The target was a RelE/ParE family toxin from a type II toxin-antitoxin system of Bacteroidota. Its binding site centred on a helix and the loop that follows it, with contributions from nearby strands and the N-terminus.

Target sequence: MDDLIEVKWTERSLSNAQDIKEYIRVKFTKKEVRKFENLLKQFETTVSNFPTLYPESENQKPLRRAVIHKHTTVYYIFKENAVTVIAMKDNRKLKPKG

Starting antibody Fv: VH: EVQLVQSGAEVKKPGESLKISCKGSGYSLKNEVIGWVRQMPGKGLEWMGLINPRDGYKEYSPSFQGQVTISADKSITTAYLQWSSLKASDTAMYYCARITVEGLAPKFSWGQGTLVTVSS VL: DIVMTQTPLSSPVTLGQPASISCRSSQSLLADSGVHLLSWLQQRPGQPPRLLIYEASNRFSGVPDRFSGSGAGTDFTLKISRVEAEDVGVYYCMQIITRHLTFGGGTKVEIK

Computed backbone of the complex, before any changes:
């Protein structure tokens, strides 16, 4: 079988995910935190099977931008048969800065 | 809305080369990958591989590695499937499929198919 | 590769009666997220395949509600509650849990 495409997380992206989970825990419920965690697991499955399915960012190639929920965007790169999650943001937690 | 239009049916002899095409009808290229699927006469569907036309990234199913060439020309939003030397066993219907994402779910939409007949 | 086995091979059905199609996979199609990455495709005579059901039970946009999918793990079912003439064709299950997509052998639905 072909090797699985590995999905790695940078310290920054892990920190982003923890901050979003904390925001959700404070503002909503434990059910909503579990939904967010499942969204991230589903994202990992999708990109491990189709690493180039989400478009490259026009401003920072080869960075790819995945809108996984109406408020949540994940930024990643695909190189050397691996996906590396660089950052993520949630529009509800942060006011738009541009 | 993007539609896939495949090149017309082909009748070929063993040993001849062939390149068939799958053309997208729009320039919304950011969320799509083109897959190729073979359907031999009276048989089911077989995954051949895929290409992202925008950056050229491609994969082959192991059964088809070295048997065909998948390529693309992003300037005309076209993906290609190519044989250097056809065999009678290549007789089949060939579909391209547009793979896109909505949120987290991959979505498939299919071209009309290209029938390739290889006979002496 | 994940082997997908469909039964029956042919399902002749009286118009207006139900049809039931089974798909069994050689490995679990349950992703870590808790969804089953199993799709159902319809191929009408002379036409390309089209997506009916994704993630085992979700109807794709524009698919009539007489189509329903169910199942878990390695066993999945597509049901057509009341077969109409336009439902004639071959139905395939497809897994996308791995990069090597595989399909079931197909089930032909026809009116008797």
């Amino acid at each position: 079988m072909d090797d699985l495409i590995e999905v790695k997380w940078t310290e920054r992206s892990l920190s982003n995910a923890q901050d979003i989970k904390e925001y959700i825990r404070v503002k909503f419920t434990k059910k909503e935190v579990r939904k967010f965690e499942n969204l991230l697991k589903q994202f990992e499955t999708t990109v491990s099977n189709f690493p180039t399915l989400y478009p490259e960012s026009e401003n920072q190639k080869p960075l790819r931008r995945a809108v996984i929920h109406k408020h949540t965007t994940v930024y990643y790169i695909f190189k050397e048969n691996a996906v590396t999650v660089i950052a993520m943001k949630d529009n509800r937690k942060l006011k738009p800065k541009g | 809305e993007v539609q896939l239009v495949q090149s017309g049916a082909e009748v070929k002899k063993p040993g001849e080369s062939l390149k068939i095409s799958c053309k997208g009808s729009g320039y919304s290229l950011k969320n799509e990958v083109i897959g190729w699927v073979r359907q031999m006469p009276g048989k089911g569907l077989e995954w051949m591989g895929l290409i992202n036309p925008r950056d050229g990234y491609k994969e082959y199913s192991p059964s088809f590695q070295g048997q065909v060439t998948i390529s693309a020309d992003k300037s005309i939003t076209t993906a290609y499937l190519q044989w250097s030397s056809l065999k009678a066993s290549d007789t089949a219907m060939y579909y391209c499929a547009r793979i896109t994402v909505e949120g987290l779910a991959p979505k498939f939409s299919w071209g009309q198919g290209t029938l390739v007949t290889v006979s002496s | 590769d994940i082997v997908m086995t469909q039964t029956p091979l042919s399902s002749p059905v009286t118009l207006g009666q139900p049809a039931s199609i089974s798909c069994r996979s050689s490995q679990s199609l349950l992703a870590d997220s808790g969804v089953h990455l199993l799709s159902w495709l319809q191929q009408r005579p002379g036409q390309p395949p089209r997506l009916l059901i994704y993630e085992a039970s979700n109807r794709f946009s524009g698919v009539p509600d007489r189509f329903s999918g169910s199942g878990a793990g390695t066993d999945f079912t597509l049901k057509i509650s009341r077969v109409e003439a336009e439902d004639v064709g071959v139905y395939y299950c497809m897994q996308i849990i791995t990069r090597h997509l595989t399909f079931g052998g197909g089930t032909k639905v026809e009116i008797k």

Every structure and outcome here was computed, and none was measured. HC and LC mark the binder's heavy and light chains, each numbered sequentially rather than by an antibody scheme.

The target's helix offered Gln42, Thr46 and Asn49, and its loop ran on through Phe50, Pro51, Thr52, Leu53 and Tyr54. Each candidate was made from and compared with the working design, the best one up to that point.

## LC Arg99 to Asn

For the LC Arg99 to Asn candidate, the interface was predicted to bind worse. In CDR-L3, arginine had hydrogen-bonded to the target's Asp3 backbone and lain against Ile5, Ser48 and Asn49. Asparagine kept that bond and added a backbone bond to Asn49, but lost the packing, probably through its shorter reach. Arginine stayed.

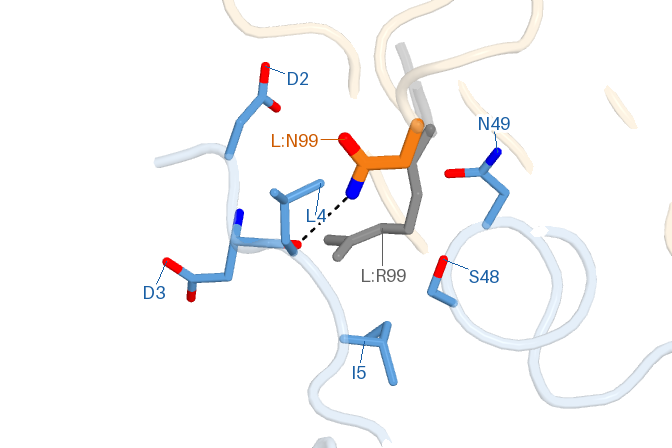
LC Arg99 to Asn, with the old side chain gray, the new one orange, and target residues including Asp3, Ile5, Ser48 and Asn49 blue. The close-ups each come from a single predicted structure, whose polar contacts are dashed; the text counts only contacts that most of the models share.

## HC Val33 to Gln and Phe108 to Ile

This candidate paired HC Val33 to Gln with HC Phe108 to Ile, and the prediction was greatly reduced binding. Val33 in CDR-H1 had rested against target Leu53, while Phe108 in CDR-H3 only grazed target Phe50. The candidate could not be placed reliably and was dropped. A polar amide may suit Leu53 poorly, but neither change was tested alone.

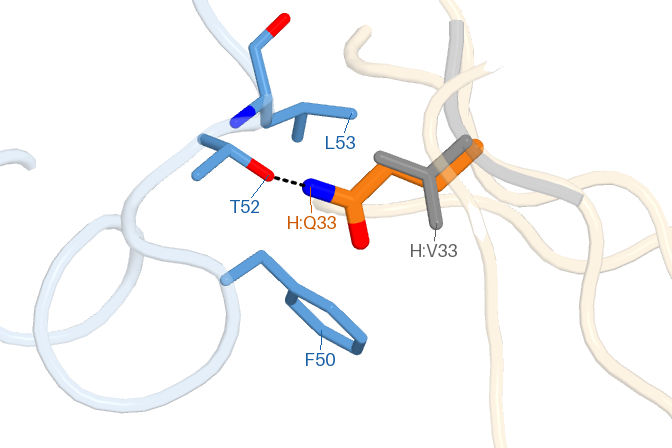
HC Val33 to Gln, with target Phe50, Thr52 and Leu53.

## HC Asn52 to Asp and Ile99 to Ala

The verdict on HC Asn52 to Asp with HC Ile99 to Ala was far worse predicted binding. Asn52 in CDR-H2 had hydrogen-bonded to the target's Thr52 backbone, and Ile99 in CDR-H3 had covered target Phe50 and Leu53. No dependable complex emerged. Losing either a hydrogen-bond donor or hydrophobic bulk could have been responsible, and neither change was kept.

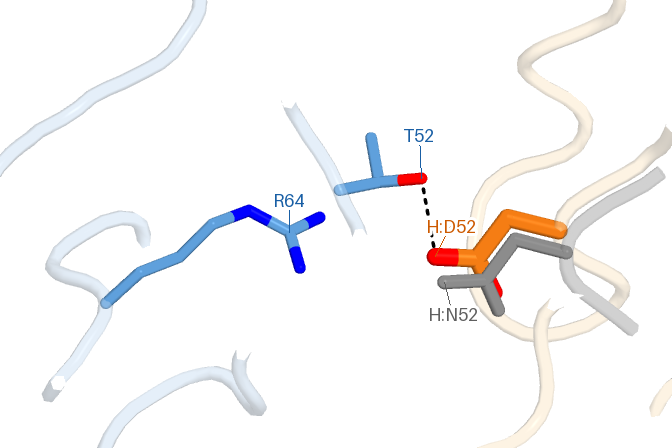
HC Asn52 to Asp, with target Thr52 and Arg64.

## HC Leu104 to Ser

With HC Leu104 to Ser, the interface was expected to bind about the same. This CDR-H3 leucine had nestled among target Leu39, Gln42, Phe43 and Ile68. Serine lost Ile68 but hydrogen-bonded to the Leu39 backbone, keeping the Gln42 and Phe43 contacts and a backbone bond to target Thr46. HC Pro106 also gained contact with Thr46. These gains may have offset the lost bulk, but leucine stayed.

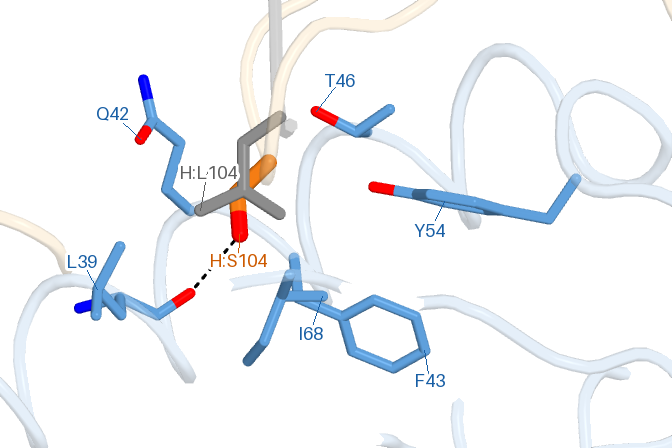
HC Leu104 to Ser, with target Leu39, Gln42, Phe43, Thr46 and Ile68.

## HC Gly103 to Ala

Next came HC Gly103 to Ala, which sharply reduced predicted binding. The glycine's backbone, in CDR-H3, had hydrogen-bonded to target Tyr54. With alanine, the binder's placement became uncertain. Even a methyl group may have crowded the site or disfavored a backbone shape that glycine adopts easily. Glycine was retained.

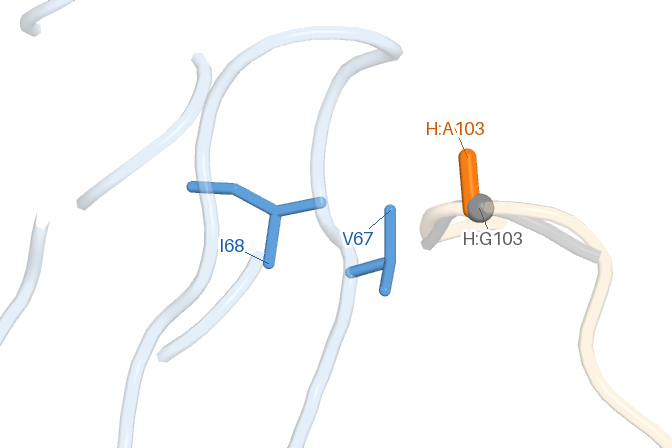
HC Gly103 to Ala, with target Val67 and Ile68.

## HC Ile99 to Arg

For HC Ile99 to Arg, the computed verdict was much weaker binding. Isoleucine had sat against target Phe50 and Leu53, whereas arginine gave no trustworthy arrangement. Burying a long, charged side chain on that hydrophobic patch was probably costly, and the change was set aside.

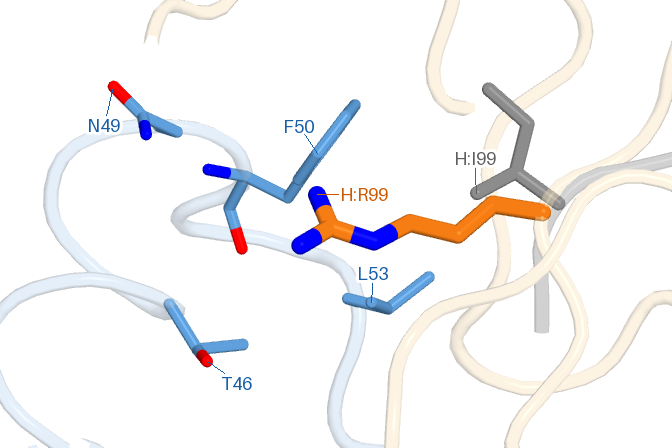
HC Ile99 to Arg laid onto the earlier design's pose, with target Thr46, Asn49, Phe50 and Leu53.

## LC Arg99 to Phe

The LC Arg99 to Phe candidate was predicted to bind far worse. Its position on the target was too uncertain to assign contacts, but a phenyl ring cannot supply arginine's hydrogen bond to target Asp3. Together with the asparagine result, this suggested a need for both reach and a polar tip. Arginine remained.

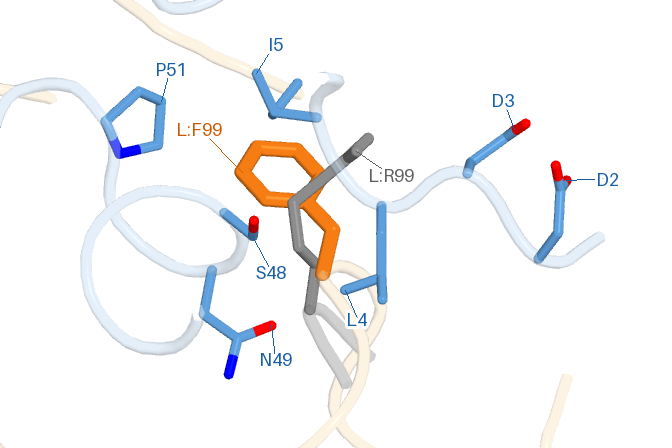
LC Arg99 to Phe, with target Asp3, Ile5, Ser48, Asn49 and Pro51.

## HC Thr100 to Val

The prediction for HC Thr100 to Val was reduced binding. Both side chains at this CDR-H3 position only brushed target Leu53. Valine replaces threonine's hydroxyl with a methyl at similar size, but the contacts did not explain the decline. The working design was unchanged.

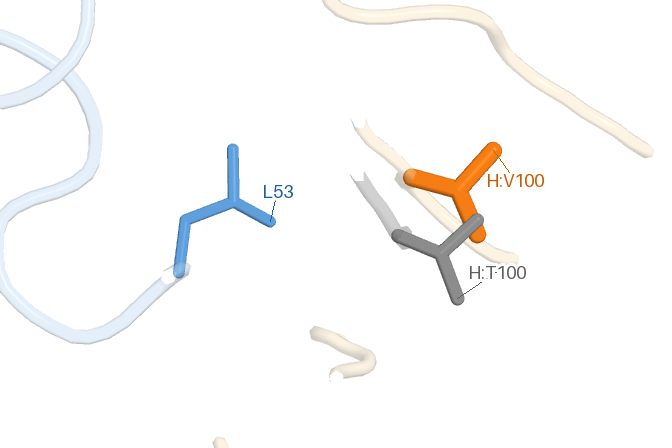
HC Thr100 to Val, with target Leu53.

## HC Thr100 to Tyr

The verdict on HC Thr100 to Tyr was improved predicted binding. Like threonine and valine, tyrosine hardly met target Leu53, but HC Asn31 in CDR-H1 gained a hydrogen bond to the target's Thr52 backbone. The larger ring may have acted indirectly, positioning the neighboring loop in a way valine could not. This became the working design.

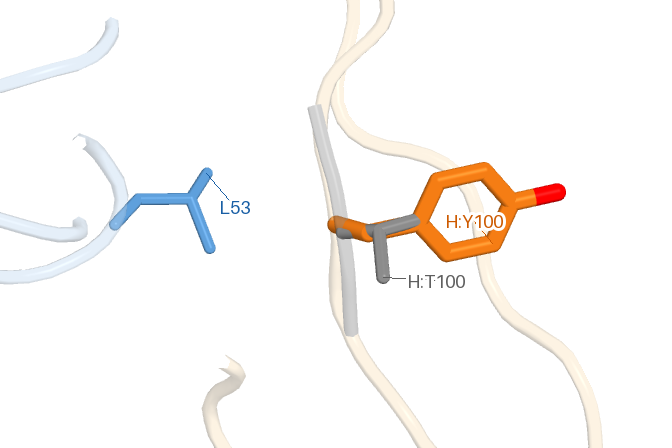
HC Thr100 to Tyr, with target Leu53.

## HC Val101 to Tyr

For HC Val101 to Tyr, the modelled interface bound far worse. Valine in CDR-H3 had fitted against target Leu53 and Tyr54, while the new ring met Thr46, Phe50 and Leu53. HC Val33 shifted from Leu53 to Phe50, and HC Asn31 lost its Thr52 bond and its contact with target Pro55. Despite some new contacts, the extra bulk apparently displaced its neighbors. Valine stayed.

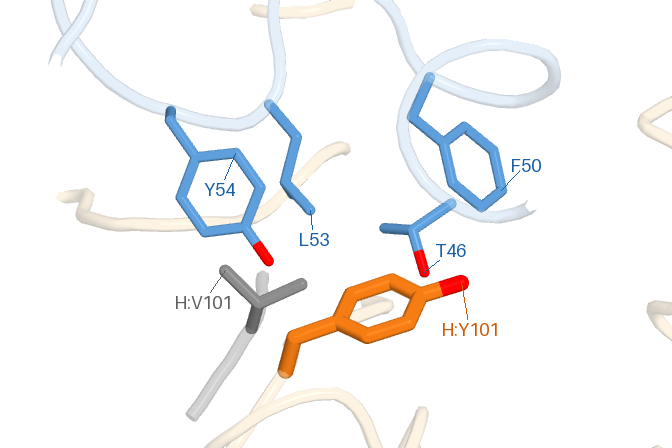
HC Val101 to Tyr, with target Thr46, Phe50, Leu53 and Tyr54.

## LC Ile96 to Thr

LC Ile96 to Thr followed and made little difference to predicted binding. This CDR-L3 position bonded to target Asn49 through its backbone with either side chain, which may explain the tolerance. LC Asp32 lost contact with target Lys41, and LC Arg99 lost a backbone bond to Asn49, without evident cost. The change was not carried forward.

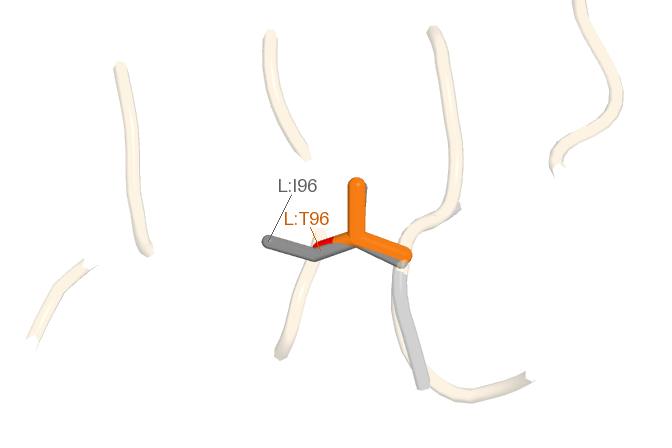
LC Ile96 to Thr, with no target residue close enough to draw.

## HC Arg54 to Phe

For HC Arg54 to Phe, the computed verdict was stronger binding. Neither residue at this CDR-H2 position held a consistent target contact. Elsewhere, HC Asn31 gained a hydrogen bond to the target's Leu53 backbone, and HC Asp55 settled against target Thr52. Arginine had been near target Lys61 in the starting design, so reduced repulsion was possible, as was a shift of the loops. The change was kept.

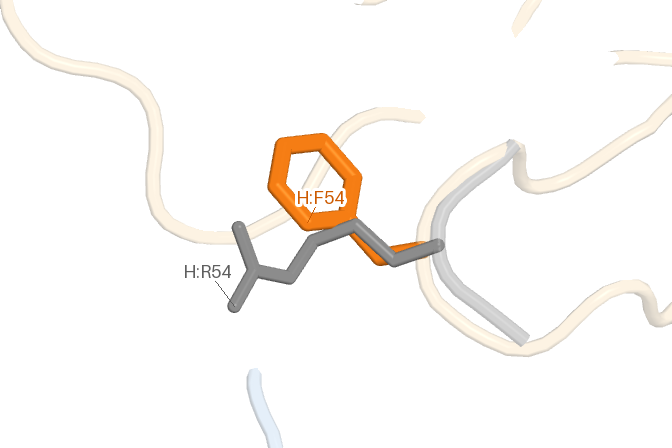
HC Arg54 to Phe, with no target residue near enough to show.

## HC Glu32 to Leu and Asp55 to Ser

With HC Glu32 to Leu and HC Asp55 to Ser, the interface was predicted to bind better. Position 32 in CDR-H1 had no lasting target contact before or after. In CDR-H2, serine gave up aspartate's salt bridge to target Arg64 and its packing against Thr52, only skimming both. The contacts did not explain the gain, and neither change could be credited alone. Both entered the working design.

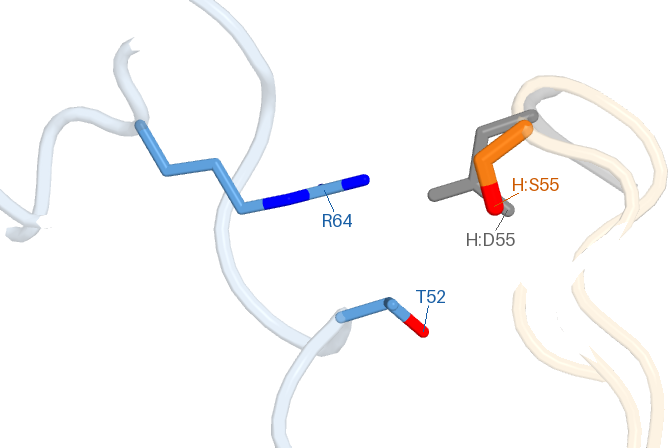
HC Asp55 to Ser, with target Thr52 and Arg64.

## HC Ile99 to Met

The prediction for HC Ile99 to Met was weaker binding. Methionine still lay against target Phe50 and Leu53, but LC Ile96 lost its backbone bond to target Asn49. The penalty was milder than with arginine, suggesting that hydrophobic character helped while isoleucine's branched shape also mattered. Isoleucine was retained.

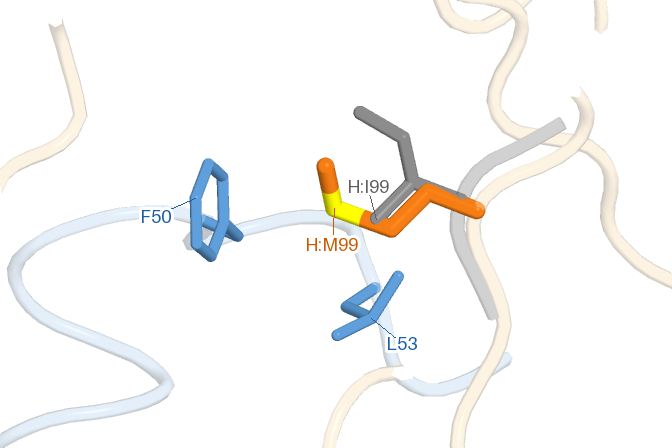
HC Ile99 to Met, with target Phe50 and Leu53.

## LC Glu55 to Tyr

The verdict on LC Glu55 to Tyr was roughly steady predicted binding. Glutamate in CDR-L2 had hydrogen-bonded to target Gln42, whereas tyrosine made only glancing contact with Gln42 and Thr46. LC Val35 came against Gln42, perhaps compensating. Glutamate stayed.

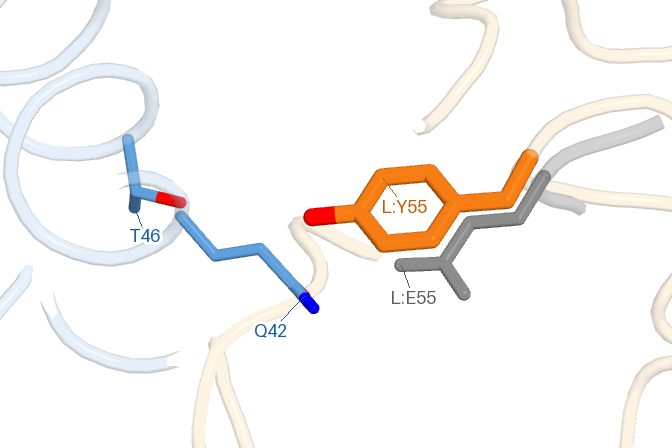
LC Glu55 to Tyr, with target Gln42 and Thr46.

## LC Thr98 to Asn

The LC Thr98 to Asn candidate was expected to bind much as before. Threonine in CDR-L3 had grazed target Met1 and Asn49, and asparagine grazed only Asn49, so there was probably little to lose. The change was not adopted.

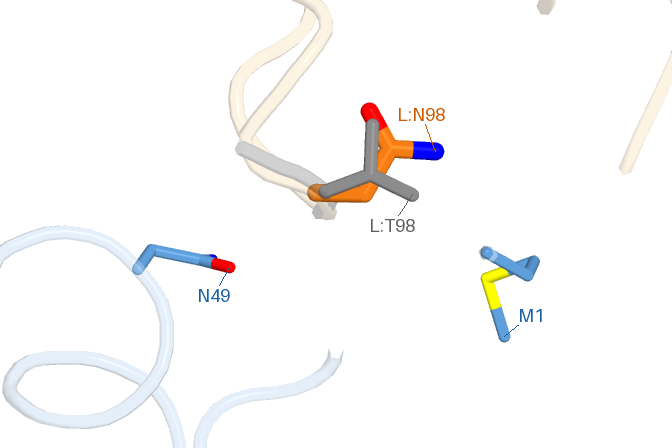
LC Thr98 to Asn, with target Met1 and Asn49.

## The resulting design

The best candidate overall carried HC Glu32 to Leu, Arg54 to Phe, Asp55 to Ser and Thr100 to Tyr. It was predicted to bind far better than the start, with a confidently modelled interface.

Final sequence: VH: EVQLVQSGAEVKKPGESLKISCKGSGYSLKNLVIGWVRQMPGKGLEWMGLINPFSGYKEYSPSFQGQVTISADKSITTAYLQWSSLKASDTAMYYCARIYVEGLAPKFSWGQGTLVTVSS VL: DIVMTQTPLSSPVTLGQPASISCRSSQSLLADSGVHLLSWLQQRPGQPPRLLIYEASNRFSGVPDRFSGSGAGTDFTLKISRVEAEDVGVYYCMQIITRHLTFGGGTKVEIK

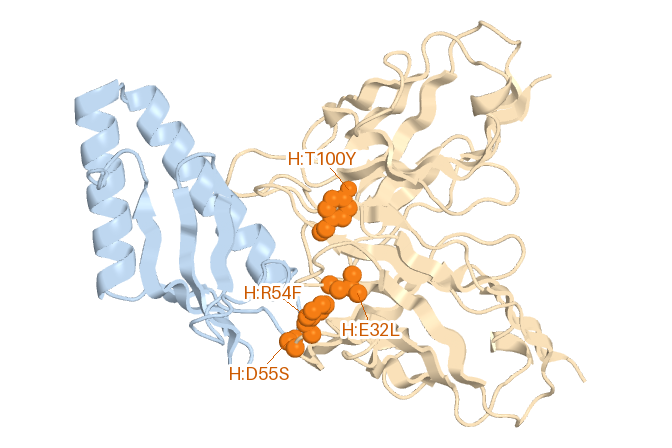
The whole final complex, with the target pale blue, the binder pale orange and the side chains that differ from the start as orange spheres.

The predictions favored compact hydrophobic side chains over target Phe50 and Leu53, supplied by HC Val33, Leu50, Ile99, Val101 and Pro106, with HC Tyr57 against neighboring Pro51, Thr52 and Phe78. Around this patch, HC Asn31 and Asn52 bonded to the target loop's backbone, HC Gly103 bonded to target Tyr54, and the CDR-L3 backbone held target Asn49. LC position 99 favored a long, polar arginine reaching target Asp3.

The predicted gains came at the margins, from aromatic residues at HC 54 and 100 and the pairing of HC Leu32 with Ser55. HC 104 and LC 55, 96 and 98 each tolerated the alternative tried. The predictions argued against arginine or methionine at HC 99, valine at HC 100, a bulky ring at HC 101, even a small side chain at HC 103, and a short or aromatic residue at LC 99.